# Engineering a nanobody against a DUF222 domain-containing protein

The target was a DUF222 domain-containing protein from *Actinopolymorpha alba*.

Target sequence: MDPTSTDTGRHGFSVLVERIRARLAEESGALLWSTPHEELTDLLLSLEALSAQLEAVKLQVIREADRQDLGRTAGATCTAALLSSLLRMRPEHARAAVRLANDLDTALPLVQLALNAGEISADHARVIAKAIRDLPKEAGQETRAEAEQVLVEHARVFDPKDLAGLGKPS

Starting nanobody, numbered sequentially along the chain: QVQLVESGGGLVRPGGSLRLSCAASGSISGIFRVGWYRQAPGKQRELVARINPLGNIKYADSVKGRFTISRDNAKNAVYLQMNSLKPEDTAVYYCNAENLFNLLGQYWGQGTQVTVSS

Predicted complex (target, then binder):
Amino acid sequence: MDPTSTDTGRHGFSVLVERIRARLAEESGALLWSTPHEELTDLLLSLEALSAQLEAVKLQVIREADRQDLGRTAGATCTAALLSSLLRMRPEHARAAVRLANDLDTALPLVQLALNAGEISADHARVIAKAIRDLPKEAGQETRAEAEQVLVEHARVFDPKDLAGLGKPS
Amino acid sequence: QVQLVESGGGLVRPGGSLRLSCAASGSISGIFRVGWYRQAPGKQRELVARINPLGNIKYADSVKGRFTISRDNAKNAVYLQMNSLKPEDTAVYYCNAENLFNLLGQYWGQGTQVTVSS
Repeated sequence: MDPTSTDTGRHGFSVLVERIRARLAEESGALLWSTPHEELTDLLLSLEALSAQLEAVKLQVIREADRQDLGRTAGATCTAALLSSLLRMRPEHARAAVRLANDLDTALPLVQLALNAGEISADHARVIAKAIRDLPKEAGQETRAEAEQVLVEHARVFDPKDLAGLGKPS
Repeated sequence: QVQLVESGGGLVRPGGSLRLSCAASGSISGIFRVGWYRQAPGKQRELVARINPLGNIKYADSVKGRFTISRDNAKNAVYLQMNSLKPEDTAVYYCNAENLFNLLGQYWGQGTQVTVSS
């Protein structure tokens, strides 16, 4: 274990999240009524990308919490139970988050990179993870890697619903 | 349903060329890989060439440098240019498409005969 430490001795994610929250609090009263349409479009795009990037960080934290068995240390039966109680998440969402975090770490490096960059959403990542998980065991790792590559590129142009709908009968 | 229709097979002398075409129709949006397989009498069906939506191509070793796969996305068509044909290339050639979201379901054309003979 060698997380990226800052000069303060804290993990870089801790410092980053603290600074983002502080800056958002500073702007909390901002008004948008005079914002030009082009700037509103840019904000929507940037906020969507940022949301994906923040979710990527959260999933990495969830994966590490699972790897360190944090749930048992905190008195929970598993990581998903910890997330549900600690974060007040719906249990099904907590289980899905743990599953996705594990999939990204162990099997889906291209999805992880795209999510880290804000190029796809967490919903895209879930759709891709399910598609890869559903492949027959006989497909092999080379086919899984190729499928991941193709699905990530599709996710850049299809929303998660359309992505999940590819290949379904019309 | 995806429908695949091959054309372009025939009889050719050794050293000659043929161009196979495969037109895809139906629910094609989820197609993962499209390509060509061949089956000679008494042999197992084998991959010849395939192409994915990103343009990544795989060829069988036996055809590298002689065969070229290409695609026309506007026409939903895939082509196999076969040059320097040898008698051992004689087989029924099948167009194949794979669908990721249907459990890697496969669609096959009916095949087109390629015969390389003096």

Every structure and binding effect described here was predicted by computer rather than measured.

## 1. S29M and F101V

Variant S29M/F101V was predicted to be roughly affinity-preserving relative to its parent, the starting nanobody. In the binder's CDR3 loop, F101 had rested against the hydrophobic target residues A131, L151, L163 and L166, whereas the smaller valine reached only L151. In CDR1, methionine lost the faint contacts of S29 with target L166 and G167.

The binder also shifted. Its F32 left target E146, A147 and V150, but its G30 backbone hydrogen-bonded to H154, its I31 met L166, and its R50 formed a salt bridge with E142. These gains may have offset the losses. The parent was retained.

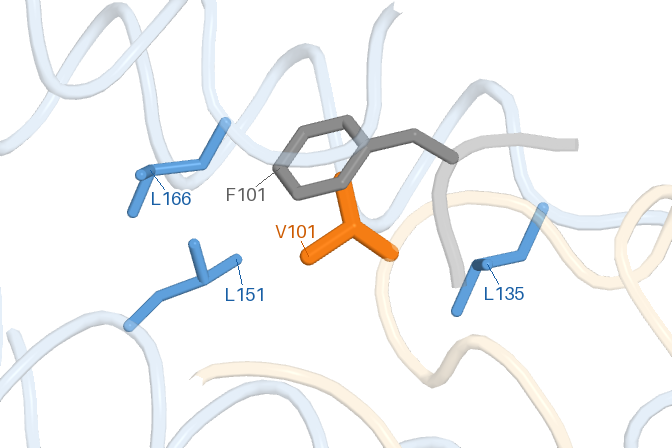
F101V near target L135, L151 and L166, with the old binder laid onto the new pose (old side chain gray, new one orange, target residues blue). In every panel, a dashed line is a polar contact in that particular model; only those that persist from model to model count as bonds in the text.

## 2. S27R and L100Q

With S27R and L100Q, the predicted affinity of the binder for the target fell sharply, and no reliable complex could be modelled. S27 in CDR1 had only grazed target P169 and S170, while L100 in CDR3 had sat against target L135, A147 and L151. A polar amide would suit that nonpolar patch poorly, although the arginine could also have contributed. Both changes were discarded.

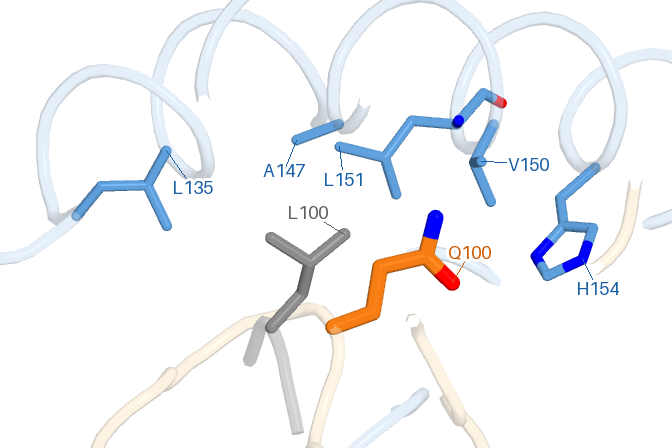
L100Q with target L135, A147, V150, L151 and H154.

## 3. I28V and L103G

The takeaway for I28V with L103G was that predicted binding improved. The contacts did not explain why. Position 28 in CDR1 had no lasting target contact with either side chain, and position 103 in CDR3 brushed target D134 and P136 both before and after. Glycine may have given the loop room to settle, but the two effects could not be separated. This variant became the parent.

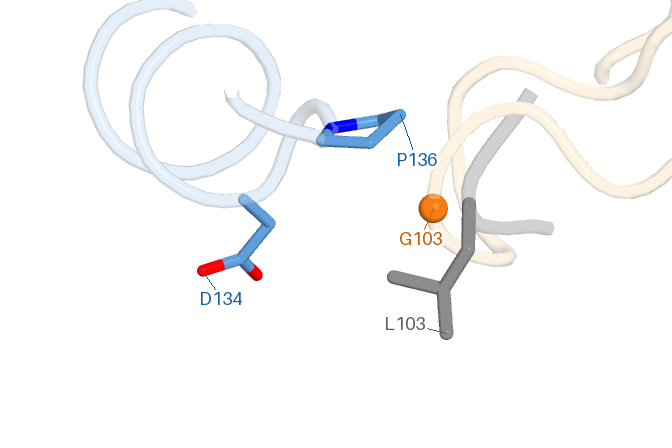
L103G beside target D134 and P136.

## 4. S29T and R33K

Variant S29T/R33K, with both changes in CDR1, was predicted to be strongly affinity-lowering and could not be placed on the target with confidence. In the parent, S29 made no stable contact, whereas R33 hydrogen-bonded to target T143 and formed a salt bridge with E146. Lysine keeps the charge but is shorter and lacks arginine's broad hydrogen-bonding group, which made R33K the likelier cause. Neither change was kept.

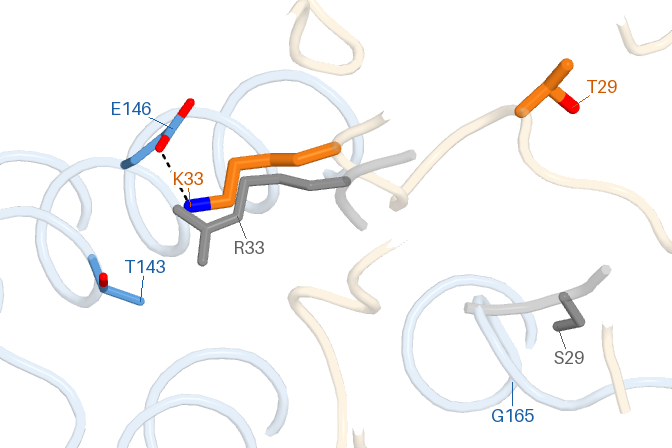
R33K and S29T with target T143, E146 and G165.

## 5. N102G and G103L

With N102G and G103L in CDR3, the modelled affinity fell. Binder position 102 had no consistent partner in either form. The restored leucine at 103 leaned against target D134, and binder P53 lost contact with target H154. A nonpolar side chain gains little beside a carboxylate, though added flexibility from glycine at 102 may also have mattered. The parent stayed in place.

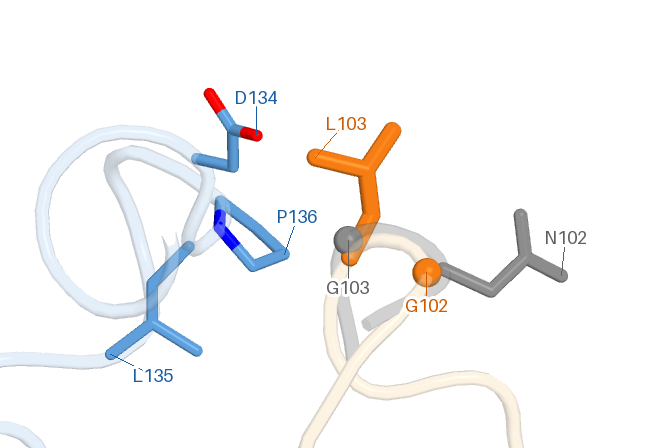
G103L and N102G near target D134, L135 and P136.

## 6. I57T

For I57T, the takeaway was that computed binding held about steady. Neither isoleucine nor threonine at this CDR2 position engaged the target consistently, which probably explained why a smaller, more polar side chain made little difference. The change was not carried forward.

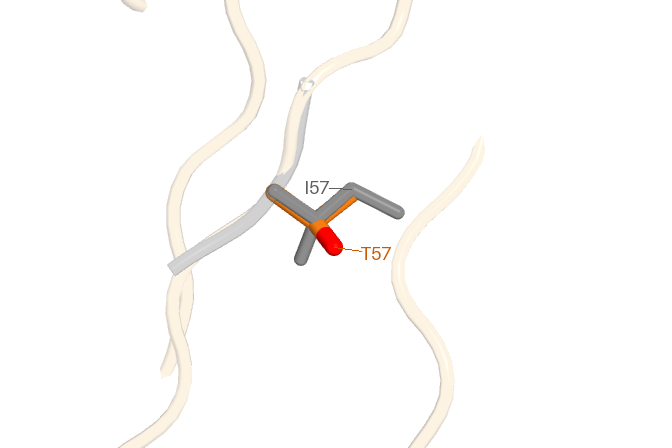
I57T, with no target residue close enough to be drawn.

## 7. N56K

Variant N56K was classed as affinity-preserving in the prediction. The asparagine in CDR2 had skimmed target Q149, and the lysine instead lay at the edge of target E142 and E146. The charges were complementary, but the contact was apparently too marginal to help. The parent was unchanged.

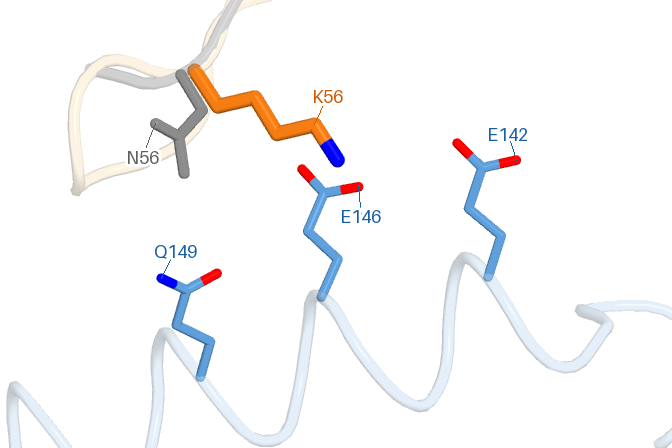
N56K with target E142, E146 and Q149.

## 8. N102S

With N102S, the expected affinity stayed about where it was. This exchange of small polar residues left CDR3 position 102 without a regular target partner, as before. Its neighbor F101 lost contact with target L163, apparently at little cost. The serine was not adopted.

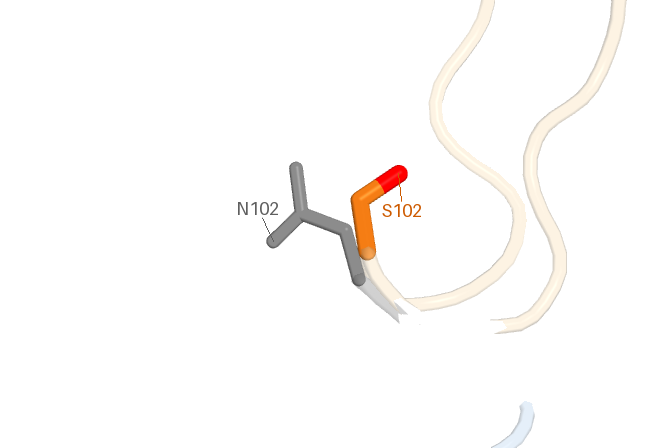
N102S, with no target residue near enough to appear.

## 9. R33S and L54F

The result for R33S with L54F was that predicted binding deteriorated severely, leaving no dependable model of the complex. Serine, short and uncharged, could not be expected to reproduce the bonds from binder R33 to target T143 and E146. In CDR2, phenylalanine added bulk where L54 had lain across target Q149, V150 and E153. This variant alone could not apportion the loss, and it was dropped.

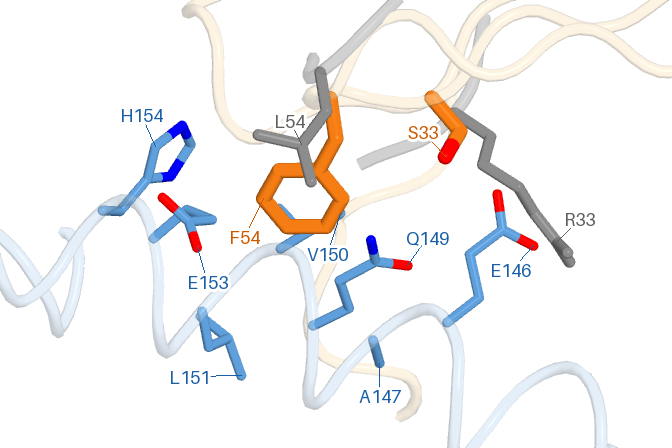
L54F and R33S, with the variant laid onto the parent's pose beside target residues including E146, Q149, V150 and E153.

## 10. S29Q

Variant S29Q was computed to be essentially affinity-preserving. Serine at this CDR1 position had no persistent target contact, and the longer glutamine only just reached target L166. A glancing encounter between an amide and a leucine would be expected to add little. The parent kept its serine.

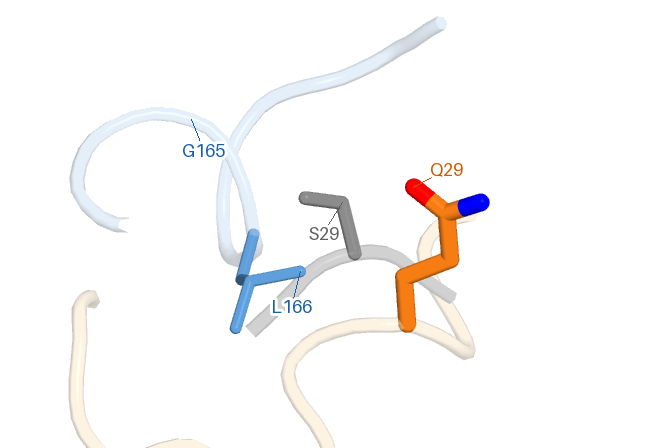
S29Q near target G165 and L166.

## 11. G103I

With G103I, the binder's predicted affinity for the target fell. Where glycine had only brushed target D134 and P136, isoleucine pressed against L135 and P136. Binder F32 gained contact with target T143, while binder F101 lost target L163.

That loss had been tolerated in variant 8, so the contacts did not fully explain the decline. Taken with variants 3 and 5, the result suggested that bulk at 103 hindered the fit of CDR3 even when it added contacts. Glycine was retained.

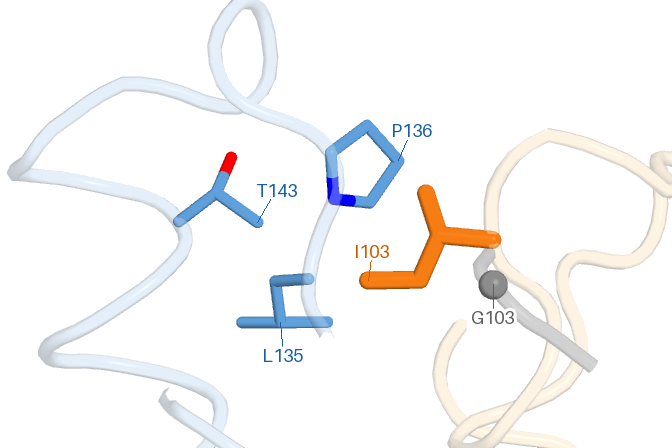
G103I with target L135, P136 and T143, the old binder laid onto the new pose.

## 12. L54F

The takeaway for L54F alone was that modelled binding held roughly steady. The ring kept leucine's contacts with target V150 and E153 and exchanged Q149 for H154, which binder P53 no longer touched. Binder K58 gained a salt bridge with target E142, and binder N99 a hydrogen bond to the target G167 backbone, without net benefit.

Because phenylalanine was tolerated, R33S was the probable source of the large loss in variant 9. The parent kept L54.

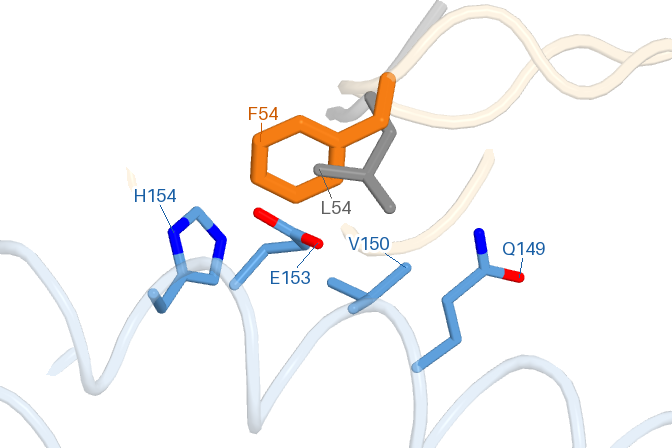
L54F against target Q149, V150, E153 and H154.

## 13. L54A and F101L

Variant L54A/F101L was predicted to be markedly affinity-lowering, and its position on the target was uncertain. Alanine removed most of the side chain that had covered target Q149, V150 and E153. Leucine replaced the ring that had met target A131, L151, L163 and A164. Trimming two hydrophobic contacts together plausibly cost too much buried surface, though either change might have dominated. The parent was retained.

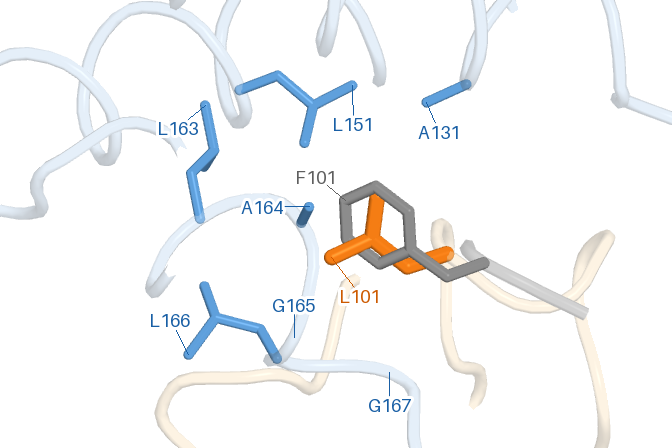
F101L among target residues including A131, L151, L163 and A164.

## 14. P53S and N56K

With P53S and N56K in CDR2, the computed affinity rose. Proline had rested against target V150 and H154, whereas serine formed a hydrogen bond to H154. K56 lost the asparagine's faint contact with target Q149 and found no stable partner. Elsewhere, binder L54 reached H154, binder K58 formed a salt bridge with target E142, and the backbones of binder G30 and target G165 hydrogen-bonded.

Since N56K alone had been neutral, the gain probably came from serine, whose hydroxyl suits a polar histidine ring, although the changes might have cooperated. Both entered the new parent.

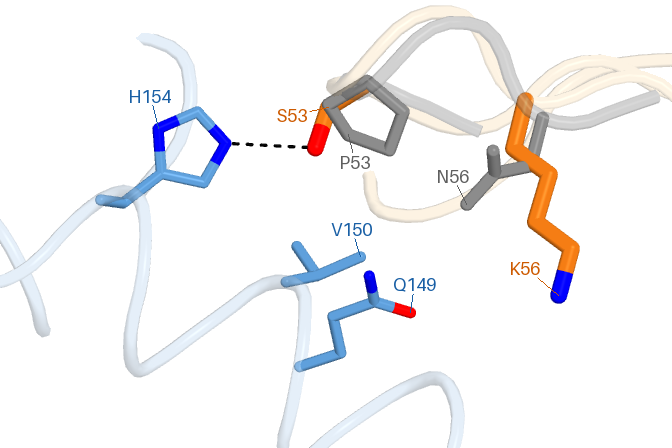
P53S and N56K with target Q149, V150 and H154.

## 15. L54R and F101I

For L54R with F101I, the conclusion was that predicted binding deteriorated. Arginine kept target Q149 and V150 but lost E153 and H154. F101 had occupied a pocket of target V127, A131, L151, L163, A164 and L166, whereas isoleucine lay along L166, G167 and K168.

The binder also lost the G30 and S53 hydrogen bonds and its N52 contact with target V150. A new salt bridge from binder K56 to target E146, and a contact from binder Q1 to target P169, did not compensate. Vacating the pocket was a plausible cause, but neither change was isolated, and neither was kept.

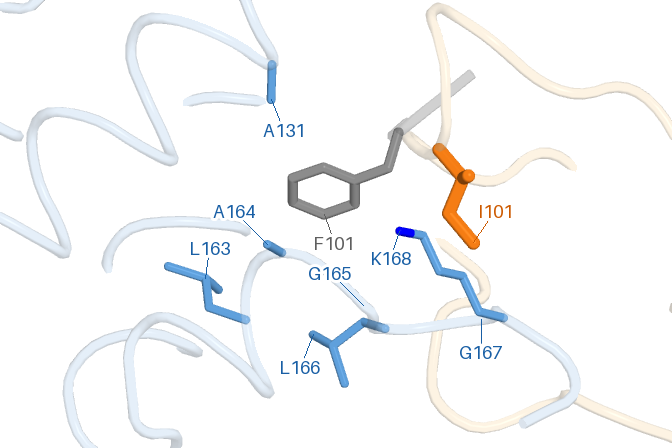
F101I with target residues including A131, L163, L166, G167 and K168.

## 16. N99V

Variant N99V was predicted to be affinity-enhancing. The parent's asparagine in CDR3 had no sustained target contact, but valine settled against target G167. Glycine leaves its backbone accessible, and a compact nonpolar side chain may have fitted that surface well. Binder S27 also gained contact with target S170, while the binder's G30 bond to G165 and its L54 contact with H154 disappeared. This variant became the parent.

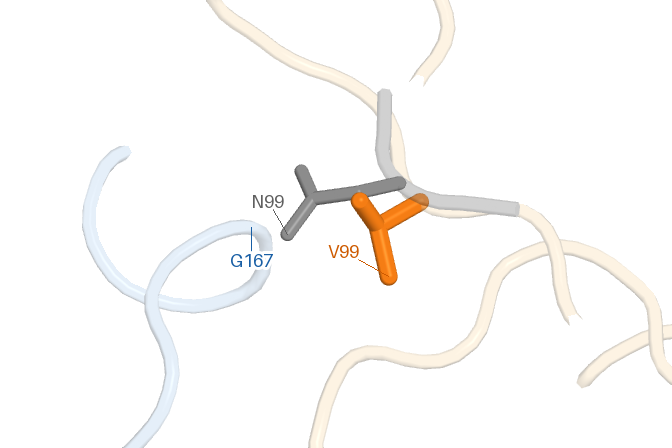
N99V beside target G167.

## 17. R33L

With R33L, the modelled affinity fell steeply. Leucine could form neither the hydrogen bond to target T143 nor the salt bridge with E146, which it scarcely reached. This single change supported the inference from variants 4 and 9 that the site favored arginine's combination of charge, length and hydrogen bonding. The change was discarded.

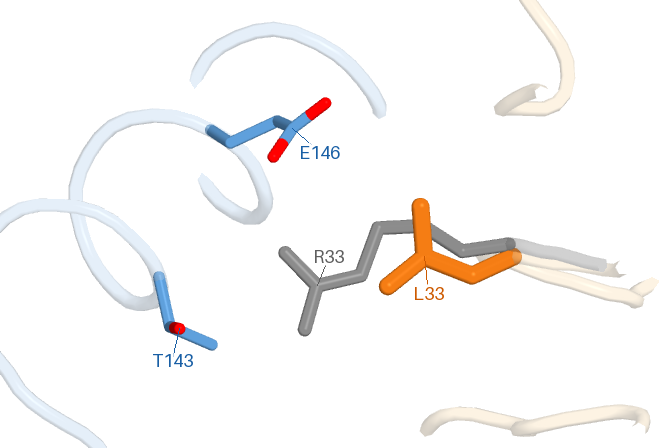
R33L with target T143 and E146.

## The final design and the target's preferences

The best design was variant 16, which carried I28V, P53S, N56K, N99V and L103G. It was predicted to bind far better than the starting nanobody, and its interface was modelled with confidence.

Final sequence: QVQLVESGGGLVRPGGSLRLSCAASGSVSGIFRVGWYRQAPGKQRELVARINSLGKIKYADSVKGRFTISRDNAKNAVYLQMNSLKPEDTAVYYCNAEVLFNGLGQYWGQGTQVTVSS

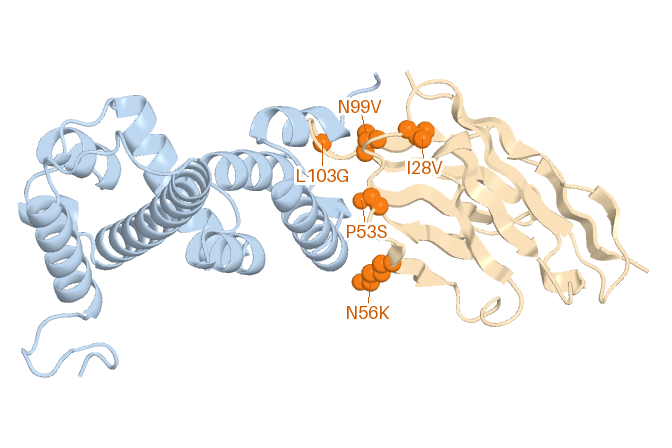
The whole final complex, with the target pale blue, the binder pale orange and the side chains that differ from the start as orange spheres.

Along the helical target surface from E142 to H154, the predictions favored polar bonds around a nonpolar center. Arginine at binder position 33, bonded to target T143 and E146, was the clearest requirement. Binder N52 and S53 supplied hydrogen bonds to target E146 and H154, and binder K58 paired with target E142. The binder's hydrophobic F32 and L54 covered target V150 and its neighbors, with phenylalanine also tolerated at 54.

In CDR3, the predictions favored nonpolar side chains: V99 against target G167, L100 against A147 and L151, L104 against L135 and P136, and an aromatic F101 in the pocket of V127, A131, L151, L163 and A164. Glycine was preferred at binder position 103.

The predictions argued against replacing binder R33 or adding bulk at 103. Less certainly, because the changes came in pairs, they disfavored a polar residue at 100 and smaller residues at 101, although one valine variant held level in a shifted pose. Single changes at the peripheral binder positions 29, 56, 57 and 102 offered little predicted benefit.